The starting design was an 86-residue minibinder that sat with its β-sheet and adjoining loops against BamE, an outer membrane protein assembly factor from a bacterium of the FCB group. All structures here were computer models, and all effects on binding were predicted from them, not measured.

Target sequence: MRLELPLCLIFLFFAACGREEAPQLDVHQILDKSGDAVKARLGEPEIDFTRSEKVTTLQWRNIDGDSTWVYIDLIYDNASYVTYTFKKMDPFDMAEALRRVGLTLPEEEPERTWENGSMRWQPFDPYHRLVVNPVTKAVTISLDFDEVSERETTEE

Starting design: MSKKKPVTITVEIDEEEKTLDVYLLQLDENEIVLRFSSGDIEVQLLASLTEDGDLDVSGSNGFDKDQIEYLVEQALEAFEEAEAEQ

A model of the two together, with the target as the first chain:
């Protein structure tokens, strides 16, 4: 619950403004959330493609006014796979990209690295996988398929 | 819905041989999810099986249609081979 105070109280408490530090693209407000929650956070997508009763793909191609693309797959109305692409981040800055999506650079070494500079963390708590590709400027976070399977059971 | 044991495939993309980890989730008899992961490639494809046995794959995720069809075919062959070995 957030207490929305009068403007004069808010500017007297500039530290209170810091309590809304969650970035627009905060993955913790997106991954494992319903399509409605995602849209409330990100706005209406440019692509809303319902493939079946269980599967929908959502895309935004300019979510932050700077050609940042967001790709989301919903399975059982739950965001299970998210890719952010920072088209105009030049040079690509992994720490900054992660901060923009509500993450910090992991302390542990990547489970795998590639010659092009891509890195993968698996497992990646509280989710399953984080992949960062500096060539495509993409950050991908996804749930484990076991967790997706748990979403299957909803009452009909 | 079931999760298959992951497989590794070797494919040729843009005249380069690439090794991809592939994960398959069977949602029901007609719907699957495939994830491909190699650092160069990180993509998730969602597909429905038509009555003809063809995959109807939506979205390209940075690949053209021919590349998507190739990746899906190679992945399914690998999963079929893995199941036959059990």
């Amino acid at each position: 619950m957030r207490l929305e105070l009068p403007l004069c109280l808010i500017f007297l408490f500039f530290a209170a403004c810091g309590r809304e530090e969650a970035p627009q693209l905060d993955v913790h407000q997106i991954l494992d959330k319903s399509g409605d929650a995602v849209k409330a956070r990100l706005g209406e997508p440019e692509i809303d493609f319902t493939r079946s009763e269980k599967v929908t793909t959502l895309q935004w191609r300019n979510i932050d006014g700077d050609s940042t693309w967001v790709y989301i797959d919903l399975i059982y109305d739950n965001a299970s796979y998210v890719t952010y692409t920072f088209k105009k981040m030049d040079p690509f800055d992994m720490a900054e990209a992660l901060r923009r999506v509500g993450l910090t650079l992991p302390e542990e070494e990547p489970e795998r690295t590639w010659e092009n500079g891509s890195m993968r963390w698996q497992p990646f708590d509280p989710y399953h996988r984080l992949v960062v590709n500096p060539v495509t400027k993409a950050v991908t976070i996804s749930l484990d398929f076991d967790e997706v399977s748990e979403r299957e059971t909803t009452e009909e | 819905m079931s999760k298959k044991k992951p497989v590794t495939i070797t494919v040729e993309i843009d005249e380069e041989e690439k090794t991809l980890d592939v994960y398959l989730l069977q949602l029901d008899e007609n719907e699957i999810v495939l994830r491909f992961s190699s650092g160069d490639i990180e993509v998730q494809l969602l597909a429905s099986l038509t009555e003809d046995g063809d995959l109807d794959v939506s979205g390209s995720n940075g690949f053209d249609k021919d590349q998507i069809e190739y990746l899906v075919e190679q992945a399914l062959e690998a999963f079929e081979e893995a199941e036959a070995e059990q």

On the binder's second and third strands, Tyr23, Leu25, Leu27 and Val33 covered a hydrophobic patch around the target's Ile75, Tyr76 and Phe145. The fourth strand ran past target Tyr81, where binder Glu42 formed a salt bridge with target Arg129 and binder Gln44 hydrogen-bonded to target Asp73. In the preceding loop, the backbone of binder Gly39 bonded to the target's Ser118 and Asn133. Further salt bridges joined binder Lys3 to target Asp144 and Asp146, binder Asp21 to target Arg120, and binder Asp28 to target Lys54. Each step mutated the best design so far, called the incumbent.

Step 1 combined Asp21→Lys with Leu46→Val and was predicted to destabilize the complex severely. Binder Asp21 had paired with target Arg120, while Leu46 had rested against the target's Arg51 and Val55. The variant could not be placed reliably, so its contacts were unknown. A positive charge facing an arginine and a shorter hydrophobic side chain were both plausible costs. The starting design remained the incumbent.

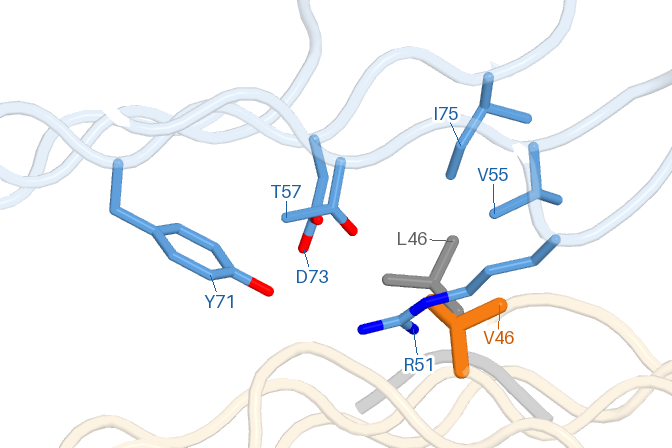
Leu46→Val overlaid on the earlier pose, with the old side chain in gray, the new one in orange and target residues, including Arg51 and Val55, in blue. Here and below, any dashes link polar atoms that lie close in one sampled model; a bond that most other predictions lack is treated as absent in the text.

Step 2 introduced Lys3→Arg and Arg35→Asn, and the variant was predicted to bind more tightly. Binder Arg35 had bonded to the backbone of target Leu143, but lay close to the like charge of target Arg129. Asn35 instead hydrogen-bonded to that arginine and stayed against target Phe145. Binder Arg3 kept the salt bridge to target Asp146 but not to Asp144, and binder Ser38 gained contact with target Trp114. Relief of charge repulsion was a likely explanation, although neither mutation was tested alone. Both were carried forward.

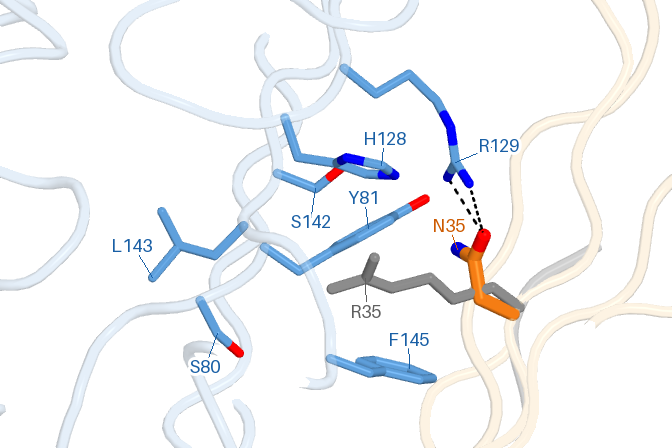
Arg35→Asn beside target Arg129, Leu143 and Phe145.

With Leu24→Phe and Glu42→Met, step 3 was predicted to bind far more weakly. Binder Leu24 had only grazed target Phe145, whereas Glu42 had paired with target Arg129 and lain against the target's Val131 and Thr140. No dependable pose emerged. Methionine offered similar length without the charge, which may have mattered, but the added bulk at position 24 could also have contributed. Neither mutation was kept.

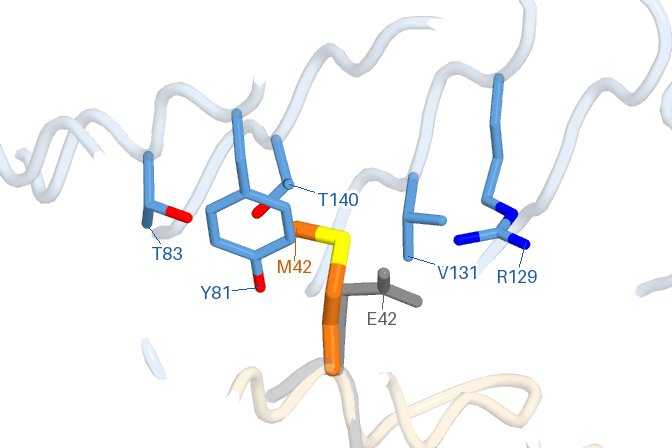
Glu42→Met overlaid on the earlier pose, near target Tyr81, Arg129, Val131 and Thr140.

Step 4 made Glu42→Ser alone, which was predicted to destabilize the complex greatly. Binder Ser42 preserved the backbone hydrogen bond to target Tyr81 and added a side-chain bond to it. However, it lost the salt bridge to target Arg129 and the contacts with target Val131 and Thr140. A short, neutral side chain apparently could not replace glutamate's reach and charge, and the incumbent stood.

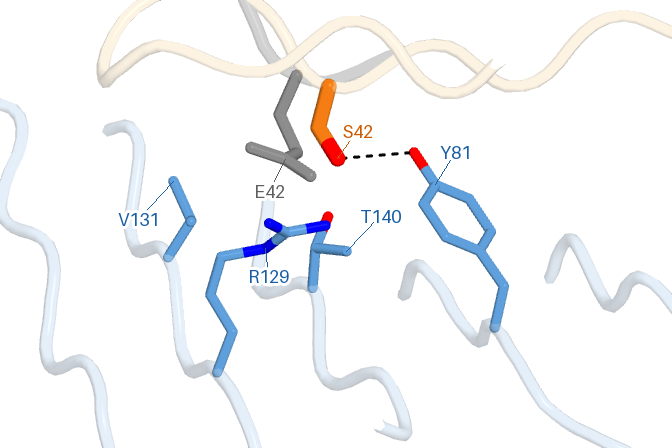
Glu42→Ser with target Tyr81, Arg129, Val131 and Thr140.

In step 5, Glu42→Phe gave a design predicted to bind much more weakly. The modelling found no convincing arrangement to show what replaced the glutamate's contacts. An aromatic ring could not form a salt bridge with target Arg129 and may have been too wide for the space beside target Val131. Together with the serine result, this suggested that neither polarity nor bulk alone sufficed. Glu42 stayed.

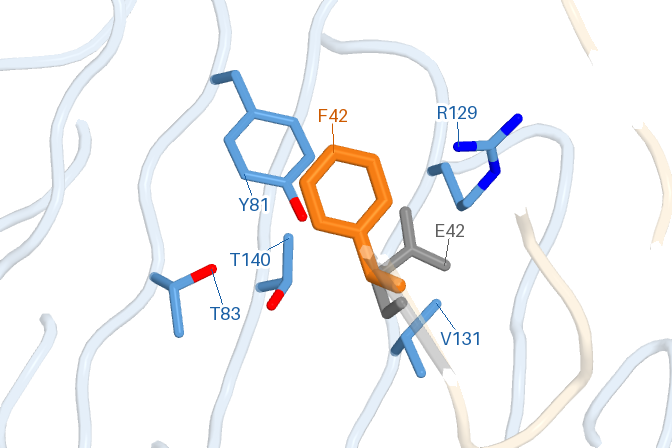
Glu42→Phe overlaid on the earlier pose, among target Tyr81, Thr83, Arg129 and Val131.

Step 6 paired Arg3→Met with Asp56→Trp and was predicted to destabilize the complex sharply. Binder Arg3 had lain against target Phe145 and formed a salt bridge with target Asp146, which methionine could not reproduce. Binder Asp56, on the fifth strand, had no lasting contact with the target, so tryptophan there might have obstructed docking or disturbed the binder's own sheet. Without a trustworthy pose the cause remained open, and both mutations were dropped.

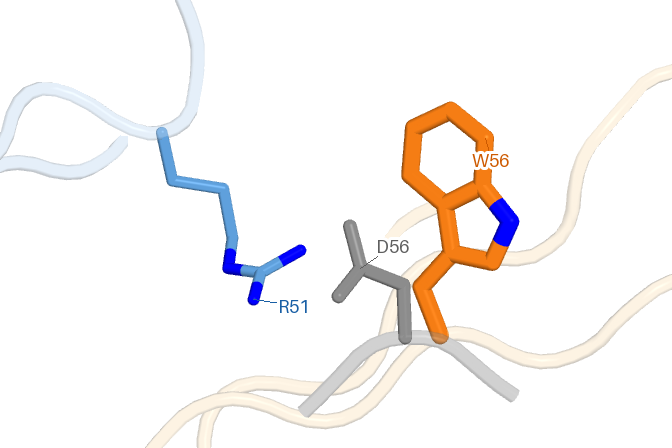
Asp56→Trp overlaid on the earlier pose, near target Arg51.

Gly39→Asn and Gly59→Trp came together in step 7, and binding was predicted to be far weaker. Both binder glycines lay in loops, Gly39 bonding through its backbone to target Ser118 and Asn133, and Gly59 just brushing target Tyr71. The variant had no well-defined placement. Glycine allows close approaches and turns that other residues resist, so either new side chain could have disrupted the fit. The incumbent was unchanged.

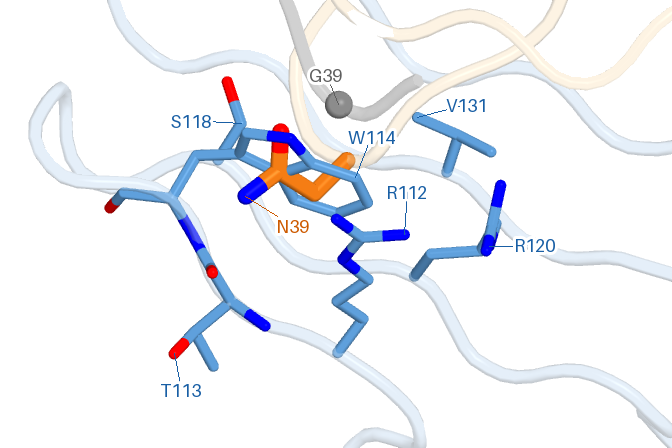
Gly39→Asn overlaid on the earlier pose, beside target Trp114, Ser118 and Arg120.

Step 8, Gly39→Leu with Asn61→Ser, was predicted to destabilize the complex heavily. Binder Asn61 had no persistent target contact in the incumbent, so suspicion fell more on leucine crowding the loop where Gly39 had met target Ser118 and Asn133. That remained an inference, because the mutations came together and the resulting pose was uncertain. Both were discarded.

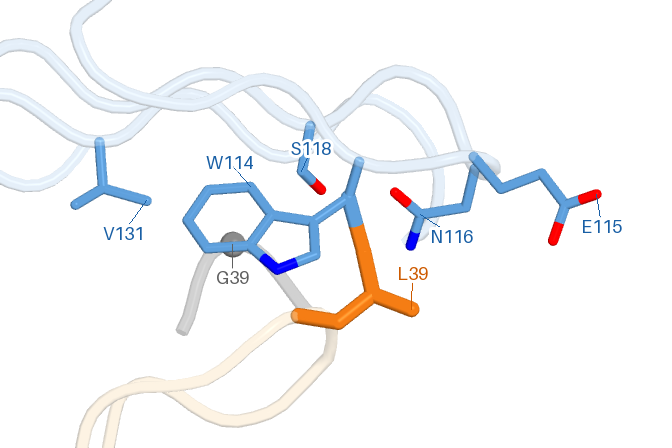
Gly39→Leu with target Trp114, Asn116 and Ser118.

Step 9 applied Arg3→Lys and Ser58→Ala, and the result was predicted to bind more weakly. Binder Lys3 regained the salt bridge to target Asp144 while keeping the one to Asp146, so its contacts showed no obvious penalty. Binder Ser58 had hydrogen-bonded to target Arg51, which alanine hardly reached. The missing hydroxyl was the more visible loss, though it was not isolated. Arg3 and Ser58 were retained.

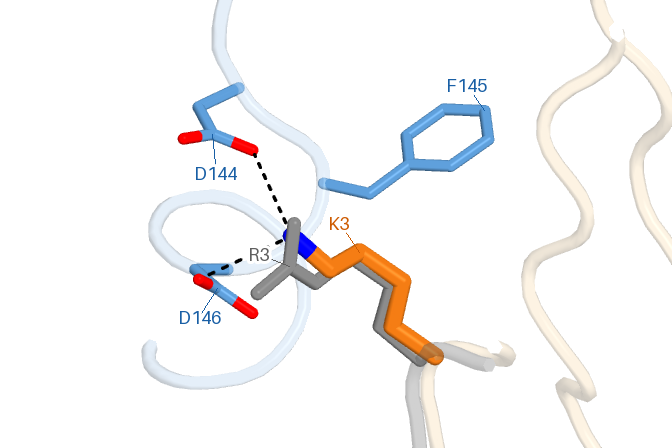
Arg3→Lys beside target Asp144, Phe145 and Asp146.

In step 10, Val33→Leu and Val43→Ala were together predicted to stabilize the complex. Binder Leu33 touched target Ile75 and Phe145, as valine had, and its greater length may have filled that hydrophobic patch better. Binder Val43 had made only marginal contact with target Tyr81 in the incumbent, whereas Ala43 formed a backbone hydrogen bond to it. Elsewhere, binder Ser37 settled against target Arg129, and binder Met1 left the target's Tyr76, Ser149 and Glu152. Either mutation could have supplied the gain, and both entered the incumbent.

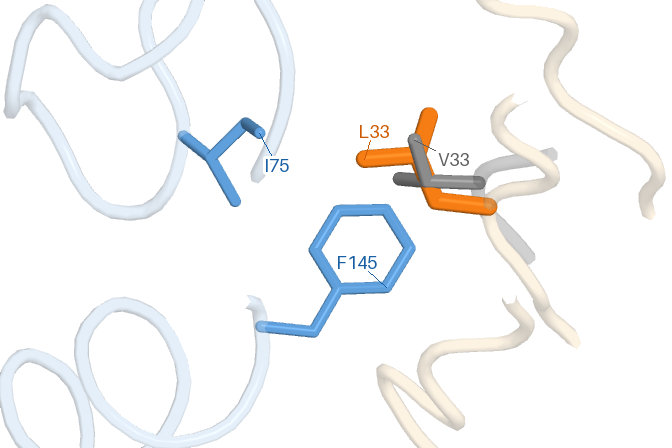
Val33→Leu with target Ile75 and Phe145.

Step 11 consisted of Ser38→Tyr, and the variant was predicted to bind far more weakly. Binder Ser38 had nestled against target Trp114. Although a tyrosine can stack on a tryptophan, no credible pose was obtained here. The likeliest reading was that this loop sat too close to the target to accommodate a large ring, and serine was kept.

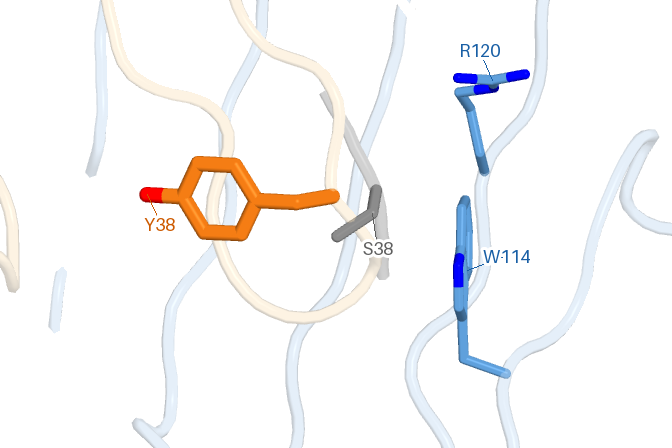
Ser38→Tyr near target Trp114 and Arg120.

Step 12 brought in Gly39→Tyr and Asp40→His, which were predicted to destabilize the complex substantially. Binder Tyr39 leaned on target Trp114 and Asn116 and kept the backbone bond to target Asn133, but lost the one to Ser118. Binder His40 made no regular contact where aspartate had made faint ones. Nearby, binder Ser37 lost its backbone bond to target Arg120 and its contact with Arg129, and binder Ser38 came off target Trp114. The ring seemed to have gained its contacts at the expense of the surrounding loop. The incumbent held.

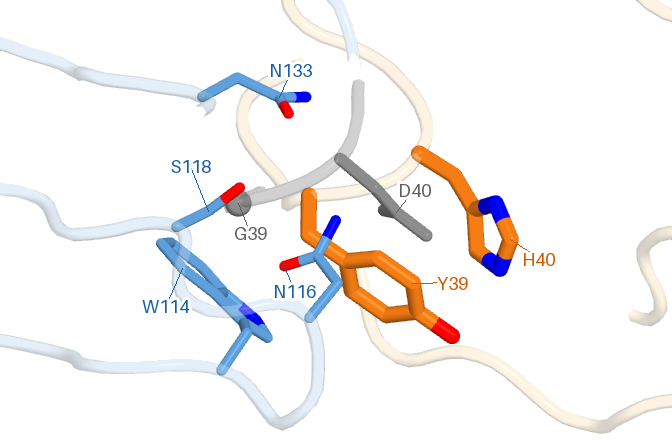
Gly39→Tyr and Asp40→His with target Trp114, Asn116, Ser118 and Asn133.

After Glu42→Asp and Leu46→Lys in step 13, the design was predicted to bind much more weakly. Its position on the target was unresolved. Aspartate preserved the charge of binder Glu42 but may have been too short to reproduce its contacts with target Arg129 and Val131. Lysine put a positive charge where binder Leu46 had lain against target Arg51 and Val55, inviting repulsion. The effects could not be separated, and neither mutation was adopted.

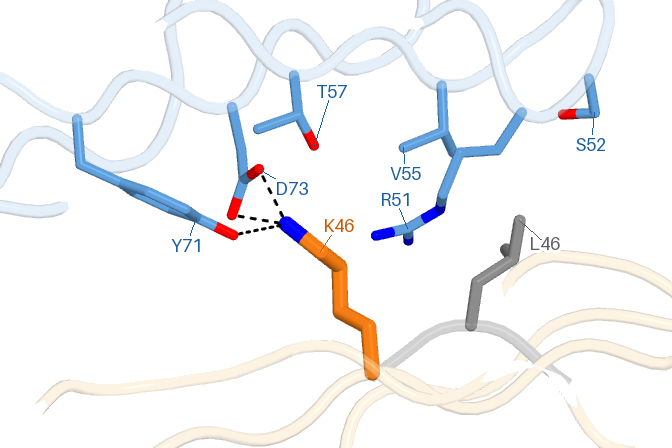
Leu46→Lys among target Arg51, Ser52, Val55 and Asp73.

Step 14 joined Ser37→Glu to Gln44→Val and was predicted to destabilize the complex strongly. Binder Glu37 formed a salt bridge with target Arg120, replacing serine's hydrogen bonds to that residue and its contact with target Arg129. Binder Val44 stayed against target Tyr81 and gained a backbone bond to target Arg51, but lost glutamine's hydrogen bond to target Asp73. Binder Leu33 also parted from target Phe145, and binder Glu42 lost contacts with target Tyr81 and Val131. The new charge pair apparently did not offset this wider loosening, and the variant was set aside.

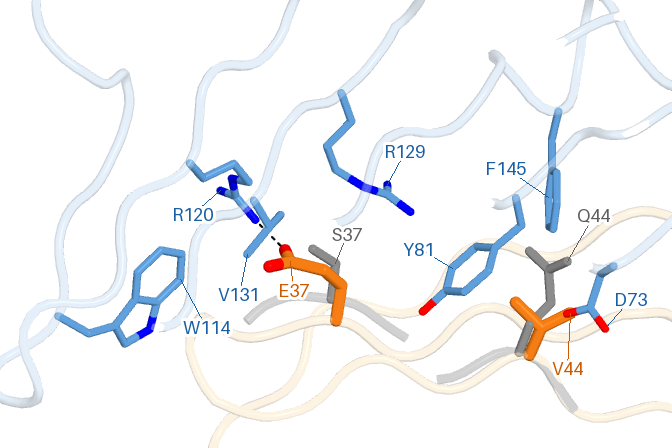
Gln44→Val and Ser37→Glu with target Asp73, Tyr81, Arg120 and Arg129.

Step 15 made the single mutation Gln44→Asn, and the design was predicted to bind more tightly. The shorter amide kept the hydrogen bond to target Asp73 and the contact with target Tyr81, and also met target Phe145. Binder Asp21 gained a salt bridge to target Arg112, and binder Leu25 shifted from target Val148 to Asp146. In exchange, binder Tyr23 left target Phe145 and binder Glu42 lost its backbone bond to target Tyr81. Asparagine may have let the sheet seat more favorably while preserving its polar partner. This variant became the incumbent.

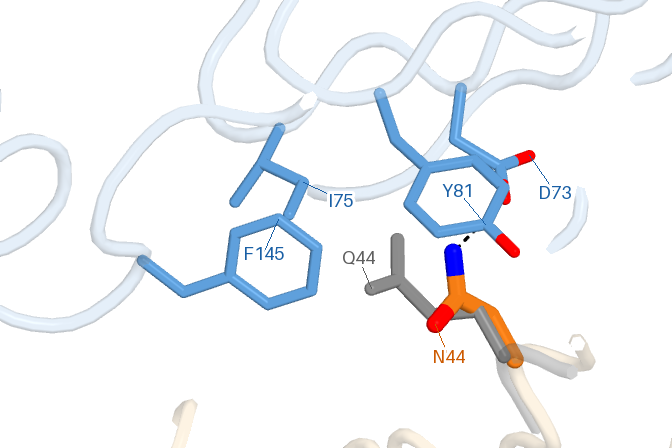
Gln44→Asn among target Asp73, Ile75, Tyr81 and Phe145.

Lys4→Arg and Asp40→Phe, in step 16, were predicted to destabilize the complex. Binder position 4 had no consistent target contact with either side chain. Binder Phe40 lay against target Trp114 and Asn116, which aspartate had only skimmed, and backbone bonds appeared from binder Gly39 to target Asn116 and from binder Glu42 to target Tyr81. Binder Leu25 moved from target Asp146 to Ile75. These contacts did not explain the outcome, and neither mutation was kept.

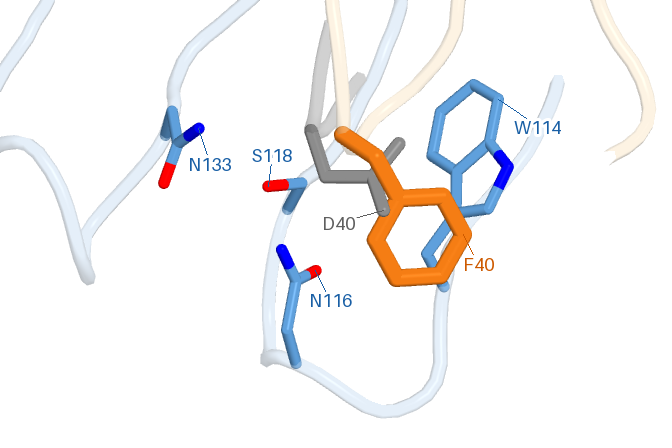
Asp40→Phe beside target Trp114, Asn116, Ser118 and Asn133.

The best design overall came from step 15. It carried Lys3→Arg, Val33→Leu, Arg35→Asn, Val43→Ala and Gln44→Asn, had a confidently modelled interface, and was predicted to bind far more tightly than the starting design.

Final design: MSRKKPVTITVEIDEEEKTLDVYLLQLDENEILLNFSSGDIEANLLASLTEDGDLDVSGSNGFDKDQIEYLVEQALEAFEEAEAEQ

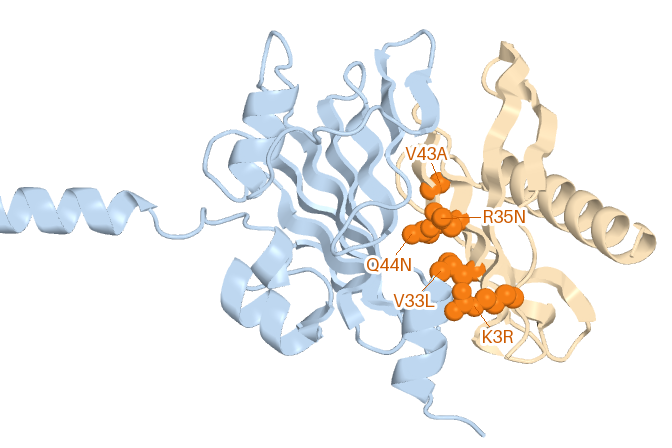
The final complex, with the target in pale blue, the binder in pale orange and side chains that differ from the start as orange spheres.

The predictions favored a binder that covered the target's Ile75, Tyr76 and Phe145 with aliphatic side chains, here Leu25, Leu27 and Leu33. Next to that patch they favored compact, neutral amides, with binder Asn35 bonding to target Arg129 and binder Asn44 to target Asp73. Of the retained mutations, only Gln44→Asn was shown to help alone. Binder position 42 did best as glutamate, although in the final model it engaged target Tyr81 and Val131 without the earlier salt bridge, so shape may have mattered alongside charge. Around the rim, the best design matched charges, setting binder Arg3 against target Asp144 and Glu150, binder Asp21 against target Arg112 and Arg120, and binder Asp28 against target Lys54.

The predictions also favored keeping binder Ser37, Ser38 and Gly39 small, so that their backbone could bond to the target's Trp114, Ser118, Arg120 and Asn133. They argued against replacing binder Glu42 and, mostly on the evidence of paired mutations, against bulky residues in that loop or positive charges facing the target's Arg51, Arg120 and Arg129. A new salt bridge or aromatic contact brought no predicted benefit when the established contacts around it were lost.